A minibinder for a Streptomyces recombinase family protein

Let us begin with the surface our binder covers. It lies on a recombinase family protein from Streptomyces, and it is a helical patch where leucines, a valine and threonines sit among long, charged side chains, mostly arginines.

The target sequence, which may be one domain of the protein, is: MHSAVQNWMDRDNAACAWNSWYSGGEGQRVTADPHRRLMYLRQNMLNEATHALRRNGRTPQVALYVCTRSSASDAEEQFALLRAVAVRRAMRVGAEFTDGHGPSAVEQRTGLLKALTQVRQGFVDGILCPDFSHISPHLDEYERVLRTQRRWFVALGLPETTAGL

Our starting design, a minibinder of 65 residues, is: PRPPGVPLTPEEEVRKMAILDAHVAAADRELARMTEAGASDDELVEFWRQVLIGYIALEKWLNSQ

This is the structural model for those sequences.
Amino acid sequence: MHSAVQNWMDRDNAACAWNSWYSGGEGQRVTADPHRRLMYLRQNMLNEATHALRRNGRTPQVALYVCTRSSASDAEEQFALLRAVAVRRAMRVGAEFTDGHGPSAVEQRTGLLKALTQVRQGFVDGILCPDFSHISPHLDEYERVLRTQRRWFVALGLPETTAGL
Amino acid sequence: PRPPGVPLTPEEEVRKMAILDAHVAAADRELARMTEAGASDDELVEFWRQVLIGYIALEKWLNSQ
Repeated sequence: MHSAVQNWMDRDNAACAWNSWYSGGEGQRVTADPHRRLMYLRQNMLNEATHALRRNGRTPQVALYVCTRSSASDAEEQFALLRAVAVRRAMRVGAEFTDGHGPSAVEQRTGLLKALTQVRQGFVDGILCPDFSHISPHLDEYERVLRTQRRWFVALGLPETTAGL
Repeated sequence: PRPPGVPLTPEEEVRKMAILDAHVAAADRELARMTEAGASDDELVEFWRQVLIGYIALEKWLNSQ
């Protein structure tokens, strides 16, 4: 018997898949737009990791990560929103980490490094951030974070857009 | 050394990614060993910081060859 598994991100994935399918046609091409390429990379990692977990009867666990520019009250407000996102996406929150003072170089962000170490140790399966700029607004750094972890995911609380390219 | 702005060939990209993957795989094994040995959370965070710094340096070096 086959049960339909509802992907709670299908609407965003369908829009991305539609554009890729429609514009790609025969013969897949690597997109030249690095932001769009990283959107697909992240989405594919998320889909693969969460489908594997759920197929094995496990609920994905996430660390929440927020990088704020100024205040602890901004971090807590964003954590509250991310907790609600996790519930809607059937993810369990394991721990919460934050860095202040805006996005510095990834190797200087102790909160992010703690979250990534939690993933490496198997305490969580991935991280949930408001958007990719919390990991890094610099696409080369963002790609490095995605590539230096295996069998994990990054989920985002806000829809990804190409606005601002 | 490679002239600035010249992209790697597909064969060079495959070799680069294999080297970077080996760096990450070695880091995974060491982190597991440190965890089993009872390393503190601060030690594990510092180790991962060094892995990322090493990855960045290695990636830059490979792109310049």

None of these binders has been made or tested, so every structure and every effect on binding is a computed prediction.

The binder presents two helices. From the first, M17 rests on target R147, V24 on target T148, and D28 and L31 meet target R120. The second lays W48 against target L116 and R120, L52 against target E107, and Y55, I56 and E59 against target R144. Each candidate is built from, and compared with, the best design so far, which we call the template.

We start with V24→E/I56→D, and predicted binding is greatly reduced. Binder V24 and I56 lie against target T148 and R144, and with both mutated the model finds no reliable placement. An acid near arginine may look attractive, but these sites probably need nonpolar contact. We cannot tell which mutation costs more.

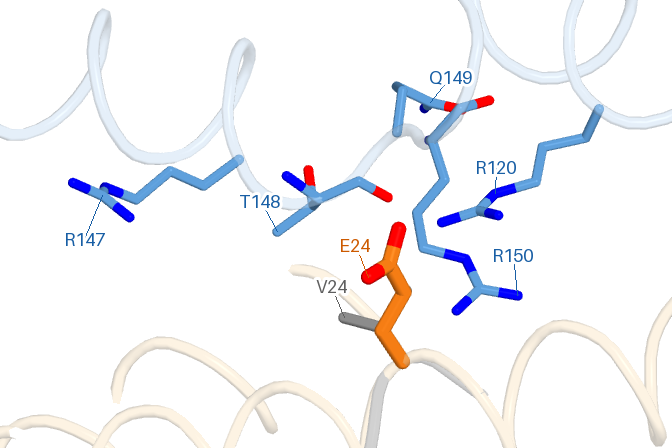
V24→E laid onto the earlier pose, with the old side chain gray, the new one orange, and target R120, R147, T148, Q149 and R150 blue. Only one of the repeated predictions is pictured each time, with dashes for its possible hydrogen bonds; the discussion ignores those that don't recur across predictions.

Next is A27→G, which comes out far ahead in the prediction and becomes the template. Neither residue at this first-helix position holds a contact with the target, but the binder shifts and its W48 now touches target T117. Losing the methyl group may let the helices settle differently, though the contacts do not explain so large a gain.

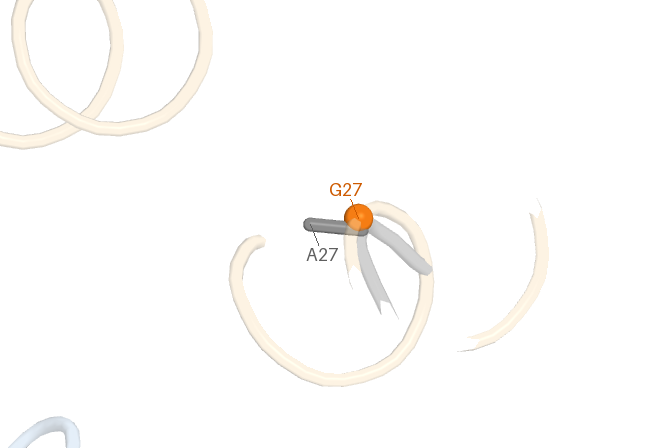
A27→G with the old binder laid onto the new pose, and no target residue near enough to draw.

With D21→S/L44→F, predicted affinity is much lower. In the template, D21 on the first helix forms a salt bridge with target R150, while L44 on the second only grazes target T117 and Q121. The candidate has no dependable pose, so the lost charge, the bulky ring or both could be responsible.

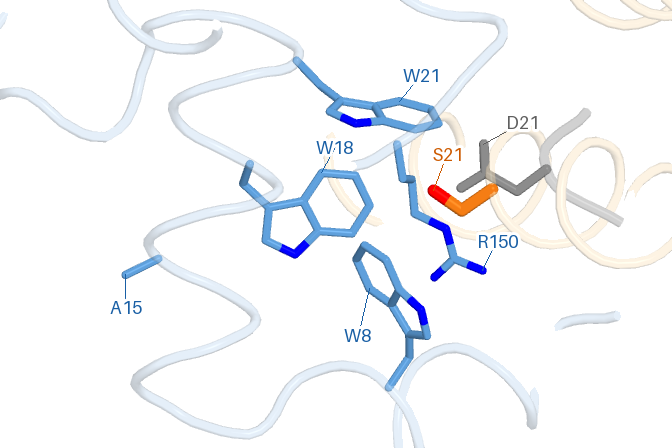
D21→S with target W8, A15, W18, W21 and R150.

L52→F leaves predicted binding essentially unchanged. On the second helix, leucine leans on target E107, whereas phenylalanine reaches target V106 and V145. This looks like an even exchange of packing, and we keep leucine.

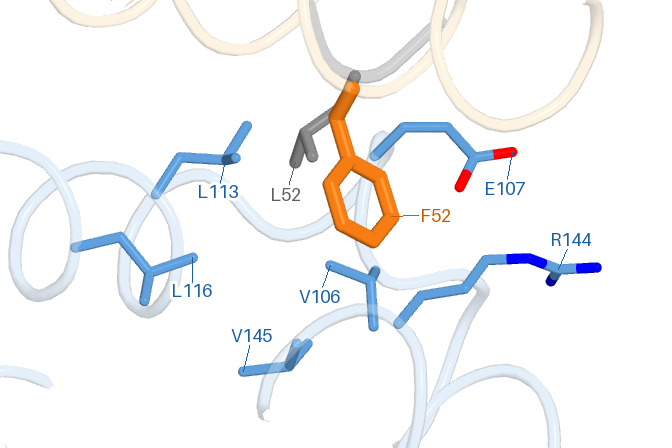
L52→F among target V106, E107, L113, L116, R144 and V145.

The E13→D/L52→D candidate is expected to be a much weaker binder. Binder E13 only brushes target Y22, so suspicion falls on position 52, where a carboxylate replaces a leucine lying against target E107. Repulsion between the acids is plausible, but no trustworthy pose emerges to check it against.

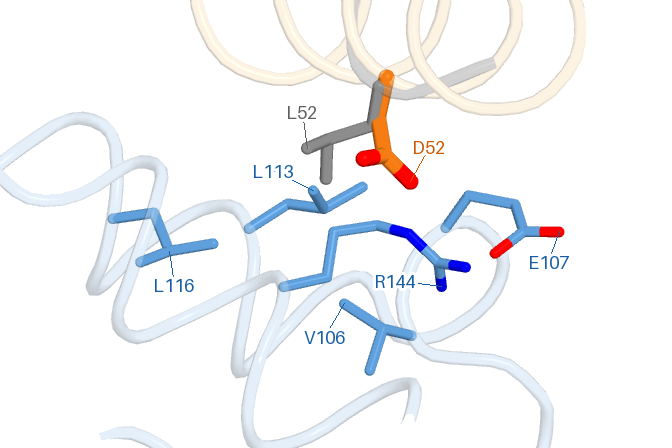
L52→D laid onto the earlier pose, near target V106, E107, L113, L116 and R144.

Now take D21→A, for which predicted binding is reduced. Alanine gives up the salt bridge to target R150 and makes no lasting contact in return. Because this mutation comes alone, it suggests that the charge pair is useful.

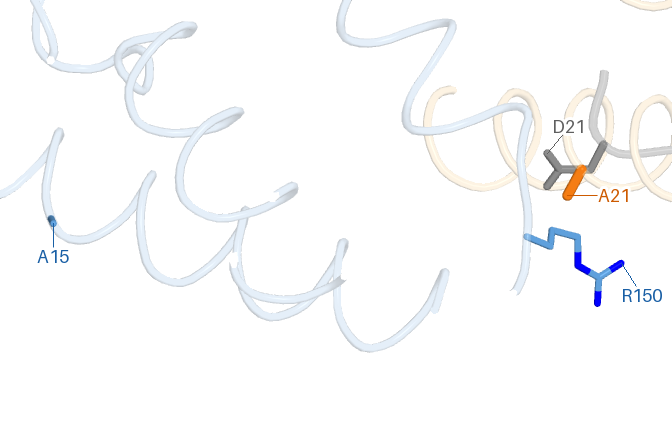
D21→A beside target A15 and R150.

For T35→M/W48→T, predicted binding is improved, and both mutations join the template. On the first helix, the longer methionine lies against target Q121, which threonine hardly reaches. On the second, the tryptophan covering target T117 and R120 gives way to a small side chain that hydrogen bonds to T117.

The binder shifts, bringing its V24, L31 and V45 against target R150, Q121 and T117, respectively, while its R49 loses hydrogen bonds to target T110 and the E107 backbone. The new fit apparently outweighs those losses, but we cannot credit either mutation alone.

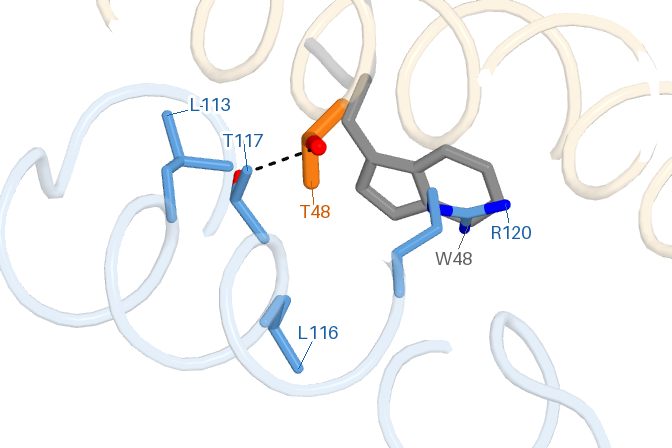
W48→T with the old binder laid onto the new pose, near target L113, L116, T117 and R120.

L44→S comes out level in the prediction, so the template stays. Serine replaces leucine's packing against target Q121 with a hydrogen bond, and binder M35 picks up target F123 as the pose moves. The glutamine seems to accept either kind of partner.

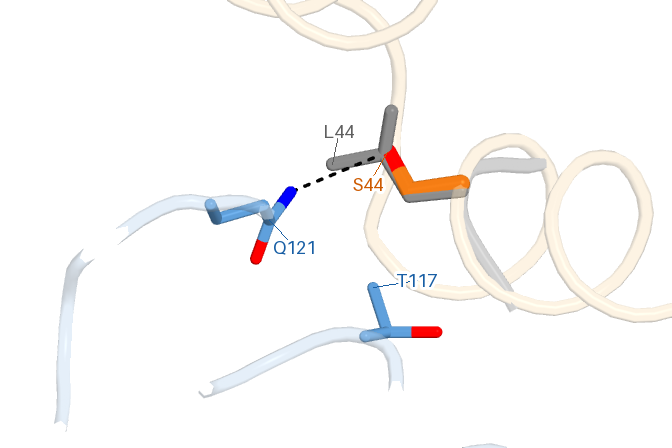
L44→S with the old binder laid onto the new pose, beside target T117 and Q121.

E30→Q/L52→A ranks lower in predicted binding. Binder position 30 has no stable partner before or after. L52, however, now rests on target V106 and E107, and alanine holds neither in the shifted pose. That lost packing is the likelier cause.

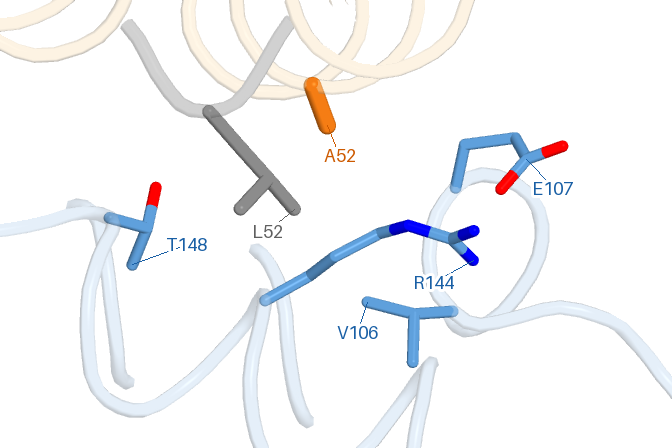
L52→A with target V106, E107, R144 and T148.

We turn to V51→F/Y55→K, which comes out behind in the prediction. On the second helix, phenylalanine makes fuller contact with target R120 than valine does. Lysine stays against target R144 and hydrogen bonds to the backbones of R144 and R147, but gives up tyrosine's contact with target T148. The binder also moves, pulling its L31 off target Q121 and its L52 off target V106 and E107. The new bonds seemingly fail to repay the lost packing.

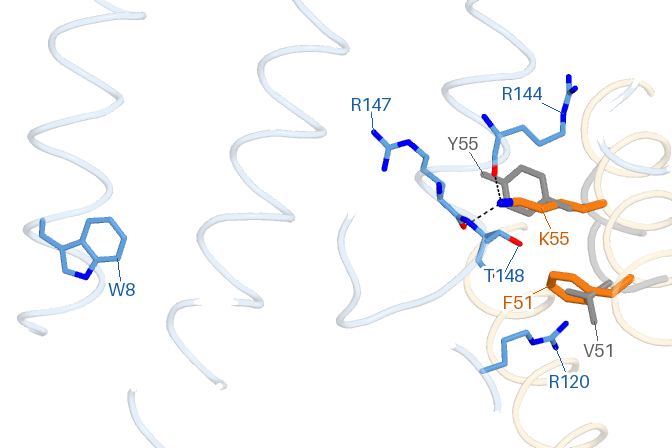
Y55→K and V51→F with target W8, R120, R144, R147 and T148.

With H23→F/E30→R, predicted affinity is about the same. The pose shifts, but neither first-helix position engages the target before or after, and neither mutation is kept.

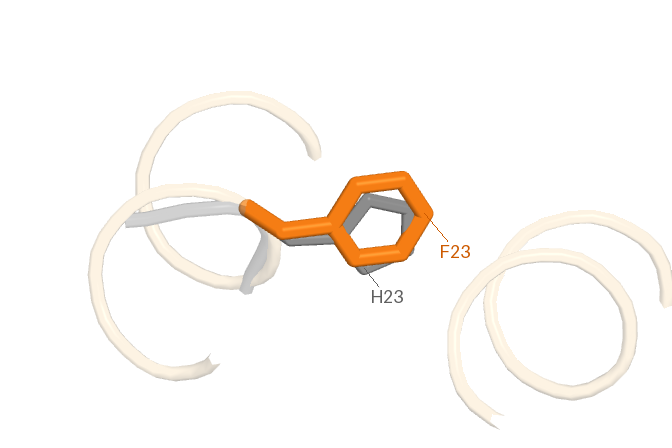
H23→F with the old binder laid onto the new pose, and no target residue within drawing range.

R2→P/L31→P ranks alongside the template in the prediction and is set aside. Binder position 2 sits in a loop with no regular partner. At 31, proline keeps leucine's contact with target R120 but loses Q121. As the pose adjusts, the binder's G27 backbone bonds to target R120, its D28 bonds to the target R150 backbone, and its M35 meets target F123. These gains may offset the usual cost of proline in a helix.

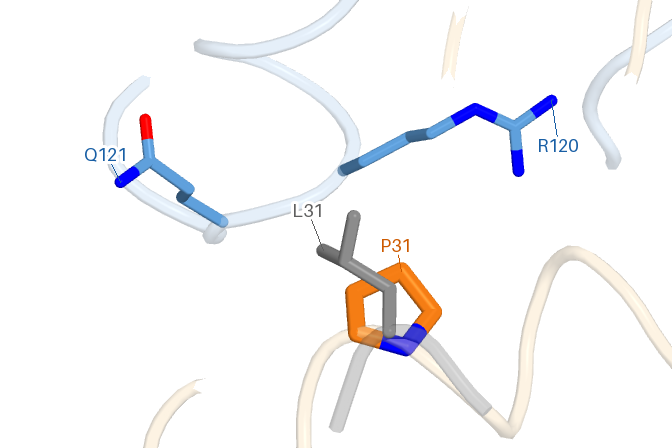
L31→P beside target R120 and Q121.

After L8→D, predicted binding is unchanged, and so is the template. Although the pose moves, neither side chain at this loop position holds on to the target.

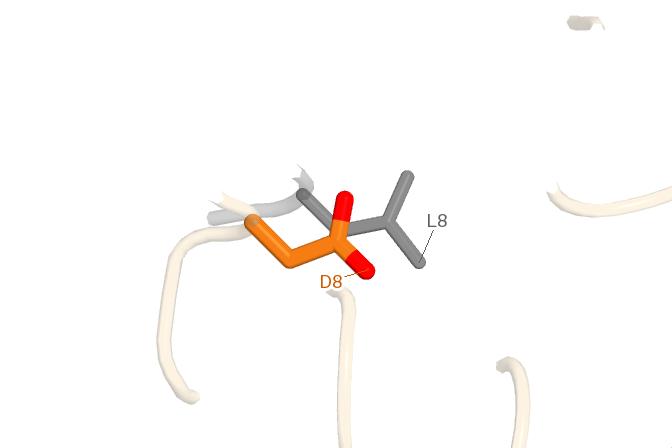
L8→D with the old binder laid onto the new pose, and no target residue close enough to show.

R15→L/L31→Q is expected to bind about as well as the template, which we retain. Binder position 15 has no lasting contact either way. Glutamine at 31 leaves target Q121 but stays against R120, hydrogen bonding to its side chain and backbone. The binder's G27 backbone and T48 also engage that arginine in the shifted pose. Extra hydrogen bonds may gain little when polar groups must shed water to make them.

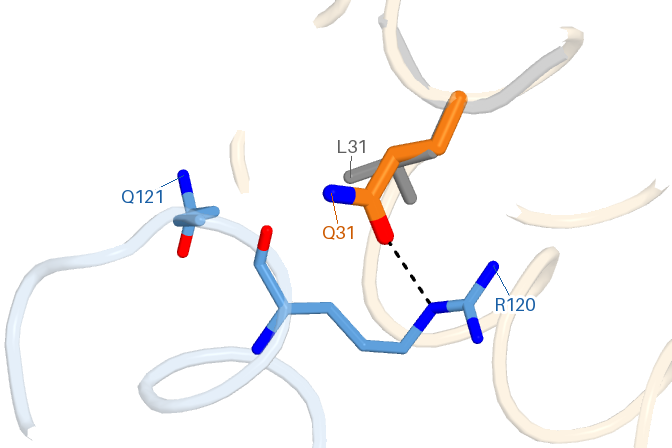
L31→Q with the old binder laid onto the new pose, beside target R120 and Q121.

T9→S/D28→Q makes no appreciable difference to predicted affinity and is not carried forward. Loop position 9 stays unengaged. At 28, the binder trades its salt bridge with target R120 for packing against target R150 as the pose shifts, so this bridge appears replaceable.

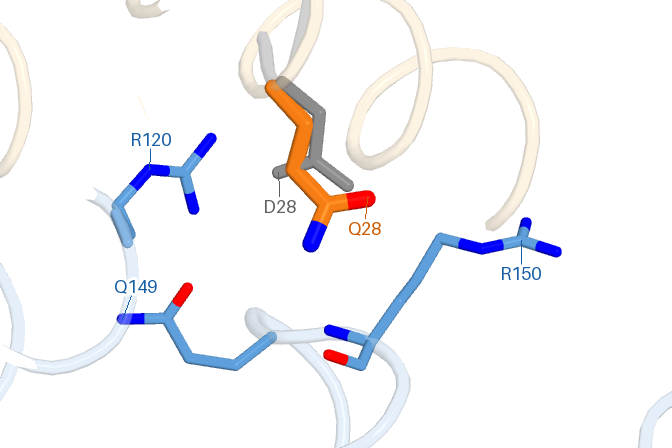
D28→Q with the old binder laid onto the new pose, near target R120, Q149 and R150.

For F47→N/E59→D, predicted affinity is higher, and this pair of second-helix mutations enters the template. Where phenylalanine has no steady partner, asparagine hydrogen bonds to target R120. The shorter acid at 59 preserves the salt bridge with target R144. The binder shifts so that its G27 backbone and T48 also bond to R120, with T48 packing there too, while its L31 leaves target Q121. Surrounding the arginine with oxygen atoms plausibly helps, though neither mutation is tried alone.

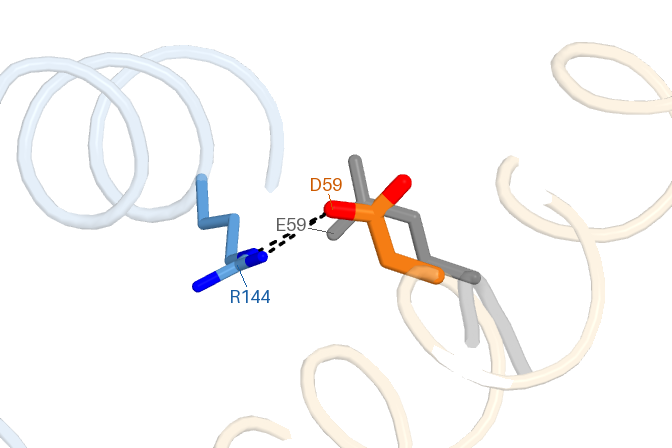
E59→D beside target R144.

L44→R leaves predicted binding where it is, and leucine stays. Like serine earlier, arginine exchanges packing against target Q121 for a hydrogen bond, with no evident advantage.

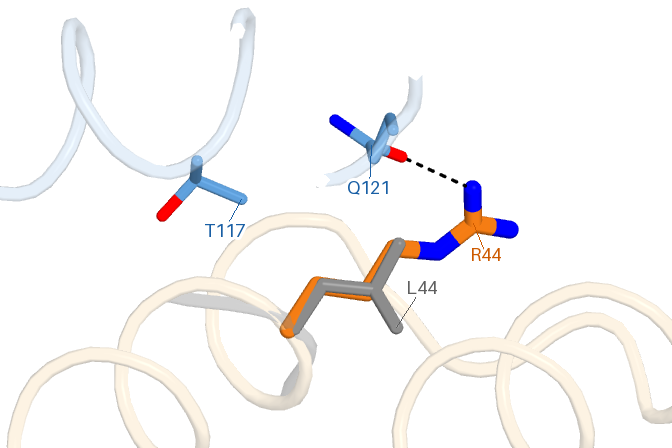
L44→R beside target T117 and Q121.

The best design overall carries A27→G/T35→M/F47→N/W48→T/E59→D. It has a confidently modelled interface and ranks far above the start in predicted binding.

Its sequence is: PRPPGVPLTPEEEVRKMAILDAHVAAGDRELARMMEAGASDDELVENTRQVLIGYIALDKWLNSQ

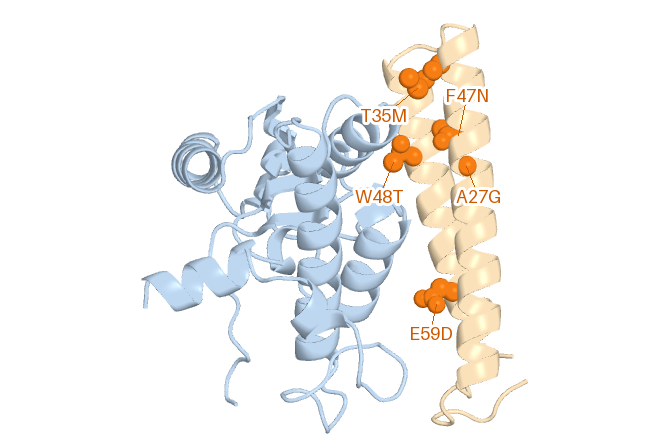
The whole final complex, with the target pale blue, the binder pale orange, and side chains that differ from the start as orange spheres.

So what does this target want? Around its T117 and R120, the predictions favor compact polar side chains, the binder's N47 and T48, together with glycine at 27 and a methionine at 35 reaching target Q121. Of these, only the glycine's benefit is seen in isolation. Against target V106 and E107, they favor a large hydrophobic residue at binder position 52, either leucine or phenylalanine. Near target R144 and T148, they favor keeping the packing of binder V24, Y55 and I56, with an acid at 59. Aspartate at binder position 21 is also preferred, although its bridge to target R150 is not among the final design's main contacts.

Binder positions 28, 31 and 44 tolerate several alternatives. The changes to avoid, bearing in mind that most come paired with another mutation, are acids at 24, 52 and 56, alanine at 52, loss of the acid at 21, and phenylalanine at 51 together with lysine at 55.